A protein surface rich in lysine and arginine poses a double problem for a binder: each of these side chains ends in a positive charge, yet reaches it through a nonpolar stalk. The site considered here, on the MepB protein, mixes such residues with threonines, aromatic rings and an acidic loop. All structures and binding outcomes described here are computed, and none has been measured.

The target sequence is: MTNSSKIFSEIQLLNNSIFKVCGIELENVETEKESQEYSAHNFELNKQKVKFRMAKITPTKTGQFVTIWKRNENGITEPHNVDDVFEFYLIVTRQAERFGVFIFDKTVLSENRILTSKKGEGKRGIRVYPNWSVTENKQAQKTQNWQTKYFVEIGNGIETDLNKVKKLLKIELEKN

The starting design, a 73-residue helical minibinder, is: MKKLEELEELMEEFKEQTGESGDDLMKVVKKRKDKVLKKSKGDPEKYIKKMIKLYKSLDREYFDDDYDDEDDE

This is the structural model for those sequences.
């Protein structure tokens, strides 16, 4: 009776709108104790580990912000490492009636220096720009350009690009 | 006047971004604020300019945030 009320609504929306439709099994949805301001969860998609966040609009800047940190044994925030155990970071954005998800894997995050590696320390948070964000400065425009390659808009009469979802989650596309 | 408004916006953004979970980051701001105050030697315009640079540097270091073209010195 209470299982559906226990799952965060945006995760339920993703499950109903893209995961089930693509034949992807959602399991083991758990809230993280940290970063509750960004609705931090962990779950599995076809046994692959996923970190989930919901970005938020901040008072004075375009786009939305999300923390993507972990906490060490001394309670200090630090970036994720390329060796951390997860396959995807899913970041949802909502603004008025528009909603969508960024699907980032480790390769994308590492190439953009978000994960800590031998090349240097990563980042504790990033700003994301869904396709509907109006970016006016050149740096934000460049960021939006690469990020939207990994963005899927969902809902309110917008046809969801399920082939893009399958490619980003590395699901073999069906022939027909 | 415009610089003070810019600083207030940067401060508001950083606080909102770090949230309650980012207490360790806010401690860094507090420690560095004391150094900026000393270096500014009671000059409020120098203080404001240095604090703007501090917040922008922390955002770039921690959050990979995107800013407009470099301001004048």
């Amino acid at each position: 009776m209470t299982n559906s009320s226990k799952i965060f609504s945006e995760i339920q929306l993703l499950n109903n709108s893209i995961f089930k439709v693509c034949g992807i099994e959602l399991e083991n949805v758990e809230t993280e104790k940290e970063s509750q301001e960004y609705s931090a969860h962990n779950f599995e998609l076809n046994k692959q580990k996923v970190k989930f966040r919901m970005a938020k609009i901040t008072p004075t800047k375009t786009g939305q912000f999300v923390t993507i940190w972990k906490r060490n044994e001394n309670g200090i925030t630090e970036p994720h490492n390329v060796d951390d155990v997860f396959e995807f970071y899913l970041i949802v954005t909502r603004q008025a009636e528009r909603f969508g998800v960024f699907i980032f894997d480790k390769t994308v995050l590492s190439e953009n220096r978000i994960l800590t590696s031998k090349k240097g320390e990563g980042k504790r948070g990033i700003r994301v720009y869904p396709n509907w964000s109006v970016t006016e400065n050149k740096q934000a425009q460049k960021t939006q350009n690469w990020q939207t390659k990994y963005f899927v808009e969902i809902g309110n009469g917008i046809e969801t690009d399920l082939n893009k979802v399958k490619k980003l989650l590395k699901i073999e596309l069906e022939k027909n | 006047m415009k610089k003070l408004e810019e600083l207030e916006e940067l401060m508001e953004e950083f606080k909102e971004q770090t949230g309650e979970s980012g207490d360790d980051l806010m401690k860094v701001v507090k420690k560095r604020k004391d150094k900026v105050l000393k270096k500014s030697k009671g000059d409020p315009e120098k203080y404001i300019k240095k604090m703007i640079k501090l917040y922008k540097s922390l955002d770039r270091e921690y959050f990979d945030d995107d800013y407009d073209d470099e301001d004048d010195e």

Each step makes one or more replacements in the parent sequence, the best design up to that point, and is judged against it.

The first step, Q17L/D66E, would on this prediction make binding weaker. In the binder's first helix, Leu17 still rests against target Phe65 but cannot make the hydrogen bond that Gln17 offers to target Arg127. In the binder's tail, Glu66 keeps the aspartate's bond to target Tyr129, loses that to Thr143 and now meets Lys61. Either lost bond could contribute, and the starting design remains the parent sequence.

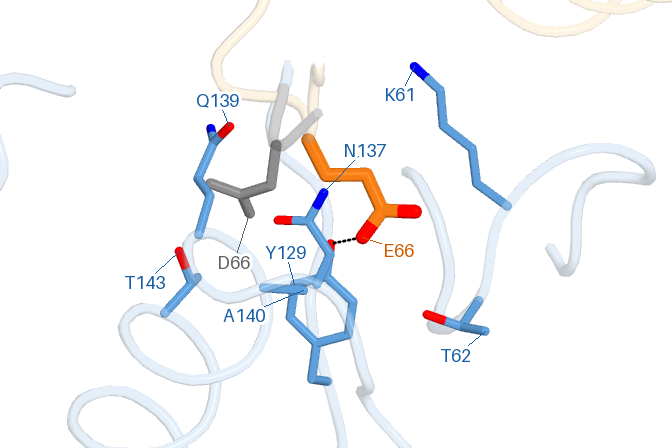
D66E, with the old side chain gray, the new one orange and target residues, including Lys61, Tyr129 and Thr143, blue. Only one of the repeated predictions is pictured each time, with dashes for its possible hydrogen bonds; only those that persist from model to model count as bonds in the text.

For E16F, the predicted outcome is a gain of affinity. Glu16, in the binder's first helix, lies against target Lys56, Thr58 and Pro59, holding the lysine by a salt bridge and a backbone hydrogen bond. Phenylalanine gives up those polar links but keeps the same neighbors. A broad ring probably suits the proline, the threonine methyl and the lysine stalk better than a carboxylate, which is costly to strip of water. E16F is carried forward.

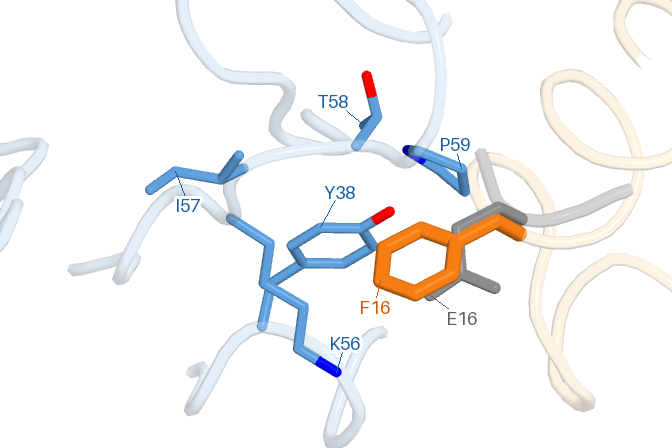
E16F beside target Lys56, Thr58 and Pro59.

Introduced into this binder, S21R/G22Y is a large predicted setback for binding. In the loop after the first helix, binder Ser21 hydrogen-bonds to target Glu37 and, through its backbone, to Arg71. Arginine loses these bonds and lies along target Trp69, Thr77 and the like-charged Arg71, while binder Tyr22 finds no lasting partner. Disturbed anchoring of the loop is a plausible cause, and the pair is discarded.

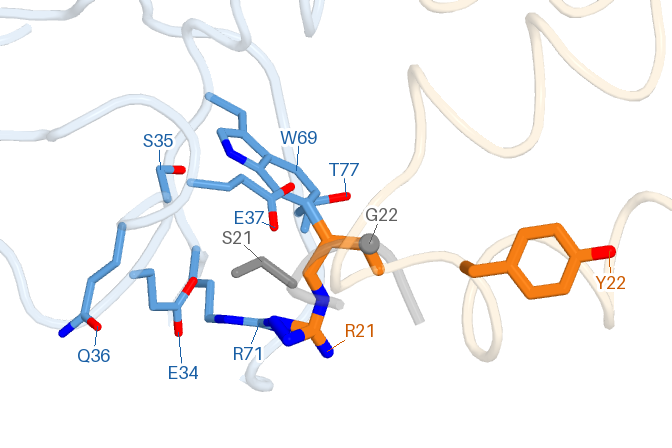
S21R/G22Y with target Glu37, Trp69, Arg71 and Thr77.

As modelled, D24L/D66S would make binding much weaker. Asp24, in the binder's second helix, forms a salt bridge with target Arg71 and hydrogen-bonds to Thr77; leucine can do neither and only grazes Ile76. In the tail, binder Ser66 loses the aspartate's bonds to target Tyr129 and Thr143. Separate polar attachments disappear together, so their shares of the loss are unknown. The parent sequence stands.

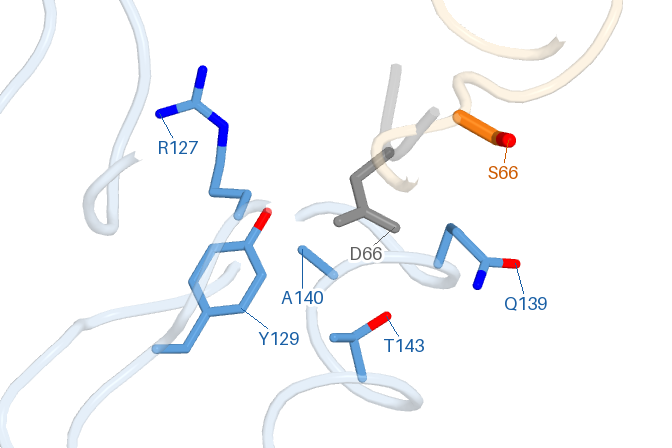
D66S among target Tyr129, Gln139, Ala140 and Thr143.

The computed outcome for Y62V/E73R is a loss of affinity. Val62, in the binder's third helix, preserves the tyrosine's backbone pairing and packing with target Arg124, and binder position 73 has no stable contact before or after. Binder Leu25 does part from target Arg124, but the contacts at the replaced positions do not explain the result. Neither replacement is kept.

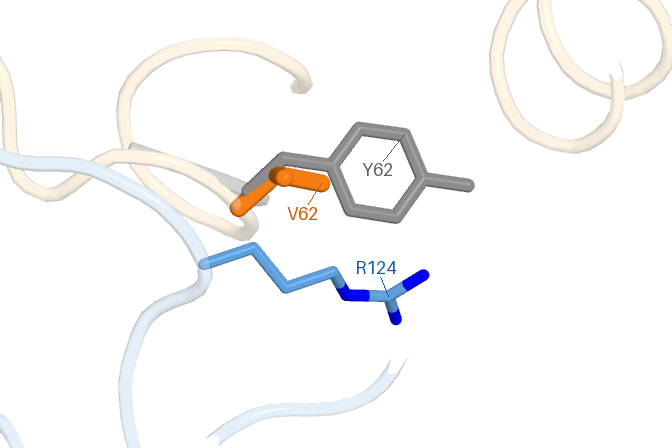
Y62V next to target Arg124.

Placed in the parent sequence, Q17E/D68E is predicted to be roughly neutral for binding. Binder Glu17 turns the hydrogen bond with target Arg127 into a salt bridge, while its backbone lets go of Tyr38. In the tail, binder Glu68 still touches target Asn137 but no longer hydrogen-bonds to it. Gains and losses may cancel, and the pair is not adopted.

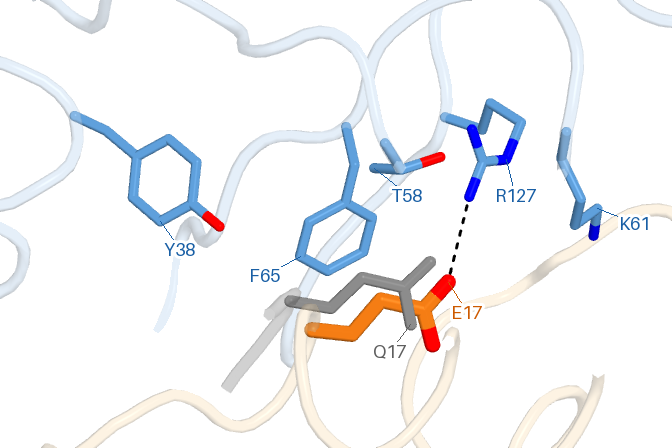
Q17E with target Tyr38, Phe65 and Arg127.

On this prediction, D59M would make binding weaker. Asp59, in the binder's third helix, forms a salt bridge with target Lys61, whereas methionine settles on nothing in the target. Binder Gln17 also loses its bonds to target Tyr38 and Arg127. This position appears to be useful for its charge, and the aspartate stays.

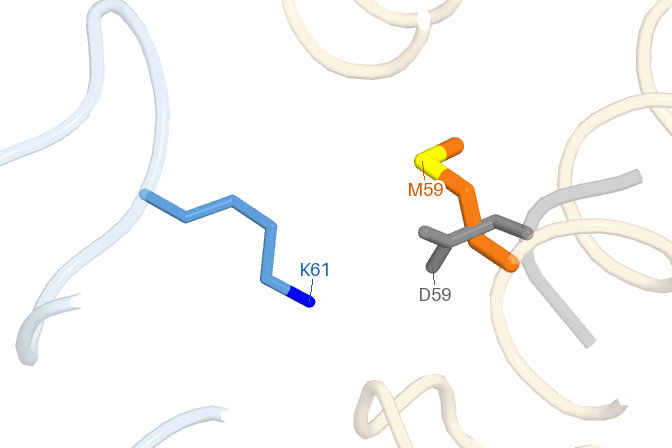
D59M and target Lys61.

For E13Q, the predicted result is a large loss of affinity. From the first helix, binder Glu13 hydrogen-bonds to target Thr58 and Thr60, including the latter's backbone, lies against Lys61 and pairs with Arg127. Glutamine retains only a bond to Thr60. The side chains are nearly identical in size, which suggests that this network depends on the carboxylate, with its charge and its ability to accept hydrogen bonds at either oxygen. Glu13 is retained.

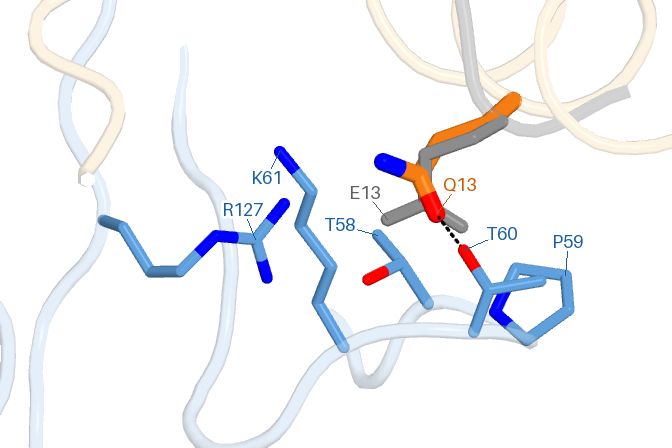
E13Q among target Thr58, Thr60, Lys61 and Arg127.

Introduced together, F16I/S21Y is a severe setback for computed binding. Binder Ile16 reaches only target Pro59, leaving Lys56 and Thr58, which the phenyl ring also covers. Binder Tyr21 loses the serine's bonds to target Glu37 and Arg71 and merely brushes Thr77. Reduced packing, a detached loop or both may be responsible, and the parent sequence is unchanged.

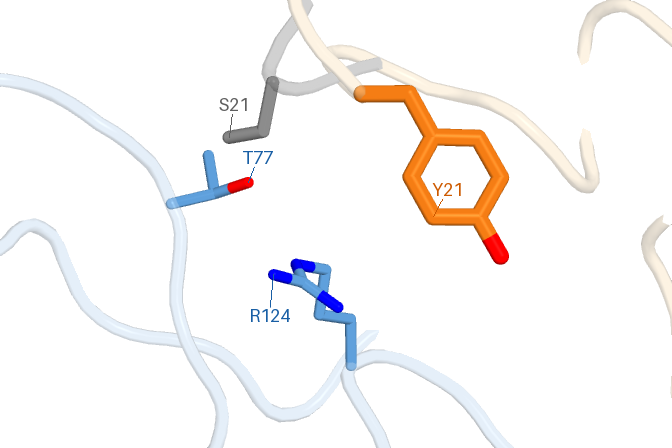
S21Y near target Thr77 and Arg124, with the old binder laid onto the new pose.

By prediction, E9Q/D64G would make binding stronger. In the first helix, binder Gln9 rests on target Thr60 just as the glutamate does. At the start of the tail, binder Gly64 gives up the aspartate's backbone pairing with target Gly125 and its contact with Ile126, while binder Asp68 gains a bond to the backbone of target Gln139. Glycine may let the tail settle differently, but the contacts give no clear explanation and neither replacement can be credited alone. Both enter the parent sequence.

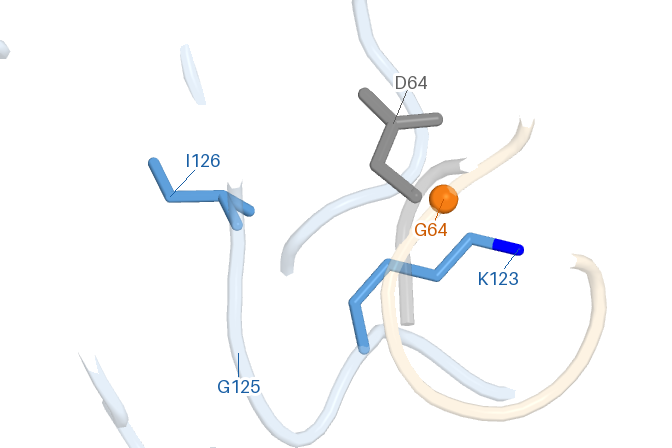
D64G beside target Lys123, Gly125 and Ile126.

For S21E/D65Y, the modelled outcome is a gain of affinity. In the current parent sequence, Ser21 has only its backbone bond to target Arg71. Glutamate keeps this, restores the backbone link to target Glu37 and hydrogen-bonds to the main chain of Ser35 and Gln36, despite the nearby negative charges of Glu34 and Glu37. In the binder's tail, Asp65 has no persistent partner, whereas Tyr65 lies against target Lys61 and Arg127, whose long side chains can support a ring. Either new attachment could supply the gain, and both replacements are carried forward.

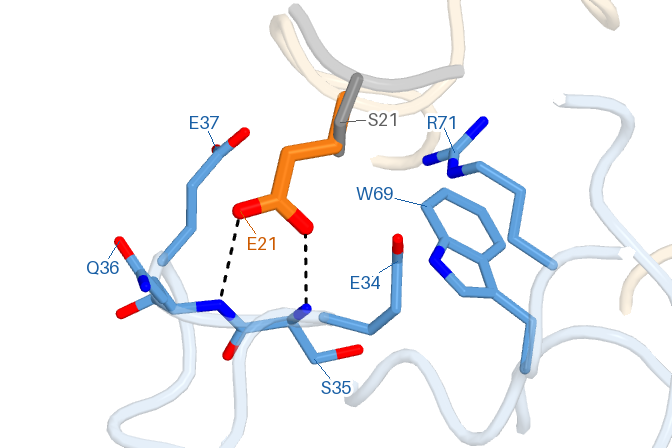
S21E with target Glu34, Ser35, Gln36, Glu37 and Arg71.

Introduced alone into this binder, Q17E is expected to be about neutral for binding. Binder residue 17 stays against target Phe65 and exchanges its hydrogen bond to Arg127 for salt bridges with Arg127 and Lys61. The added attraction may only repay the cost of removing water from a charged group. The parent sequence keeps Gln17.

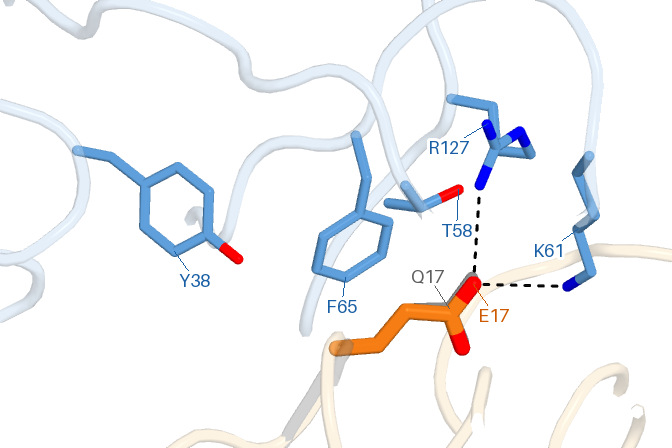
Q17E among target Lys61, Phe65 and Arg127.

On this prediction, Q17E/T18V would leave binding much the same. Binder Glu17 again pairs with target Lys61 and Arg127, and here adds a backbone bond to Tyr38. Its neighbor in the helix, residue 18, hardly reaches target Trp69 as either threonine or valine, so exchanging a hydroxyl for a methyl probably matters little to the interface. Neither replacement is taken up.

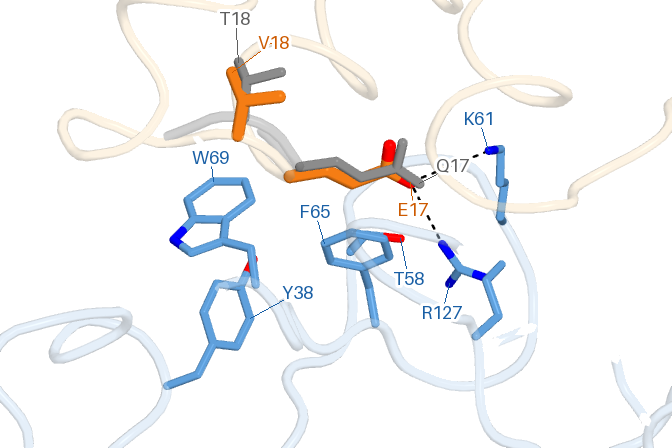
Q17E/T18V with target Tyr38, Lys61, Phe65, Trp69 and Arg127.

The predicted outcome for E12Y/Y65M is a loss of affinity. Residue 12, in the binder's first helix, touches target Pro59 as either glutamate or tyrosine. Binder Met65 keeps the ring's contact with target Arg127 but not with Lys61, and binder Glu21 loses its backbone bond to target Glu37. A flexible thioether may cover the basic pair less well than a flat ring, although this step does not isolate that effect. Both replacements are dropped.

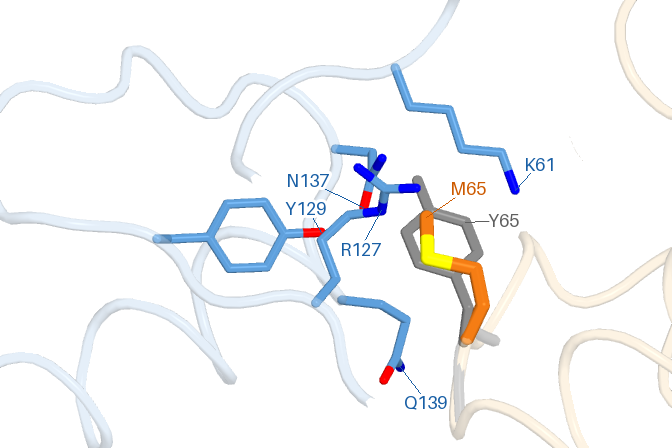
Y65M near target Lys61, Arg127 and Tyr129.

Introduced into this binder, E13L is a predicted setback for binding. Leucine still touches target Lys61 but forfeits the glutamate's hydrogen bonds to Thr58 and Thr60 and its salt bridge with Arg127. Binder Asp59 switches from target Lys61 to Arg127, and binder Tyr65 also leaves that lysine. As with glutamine, the missing carboxylate is the likely cause, and Glu13 stays.

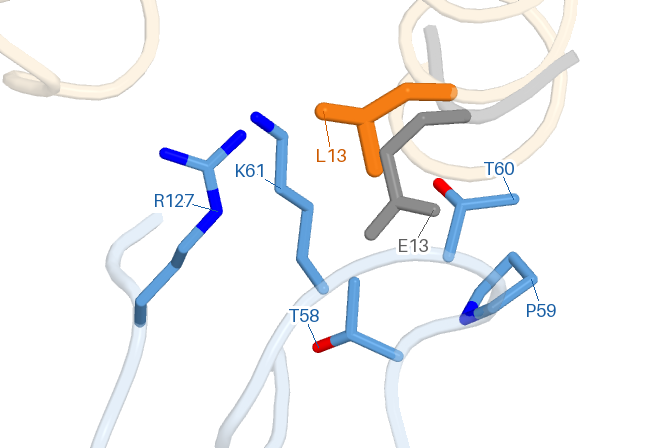
E13L among target Thr58, Thr60, Lys61 and Arg127.

The best design overall carries E9Q/E16F/S21E/D64G/D65Y. It is predicted to bind far better than the starting design, and its interface is modelled with confidence.

Its sequence is: MKKLEELEQLMEEFKFQTGEEGDDLMKVVKKRKDKVLKKSKGDPEKYIKKMIKLYKSLDREYFGYDYDDEDDE

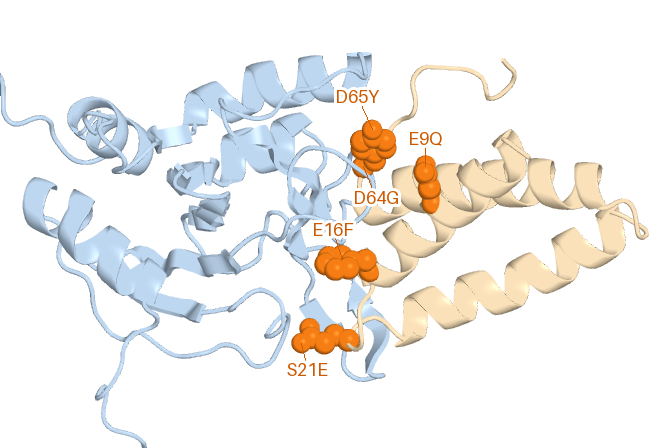
The whole final complex, with the target pale blue, the binder pale orange and side chains that differ from the start as orange spheres.

Against this site, the predictions favor carboxylates at particular binder positions. The clearest are Glu13, held among target Thr58, Thr60 and Arg127, and Asp59, paired with target Lys61. Binder Asp24, facing target Arg71 and Thr77, and Asp66 in the tail also seem worth keeping, though their evidence comes only from paired replacements. Extra charge is not always rewarded: at binder position 17, glutamine serves about as well as glutamate.

The predictions also favor an aromatic ring at binder position 16, spread over target Lys56, Thr58 and Pro59, even at the price of a salt bridge. With the caution due to paired steps, they support a binder with Tyr65 against the target's basic side chains, Glu21 bonded to the backbone of its acidic loop, Gln9 together with Gly64, and Tyr62 left in place. The changes to avoid are uncharged replacements at binder positions 13 and 59 and, less certainly, leucine at 17 or 24, loss of the ring at 16 or 65, and arginine or tyrosine at 21.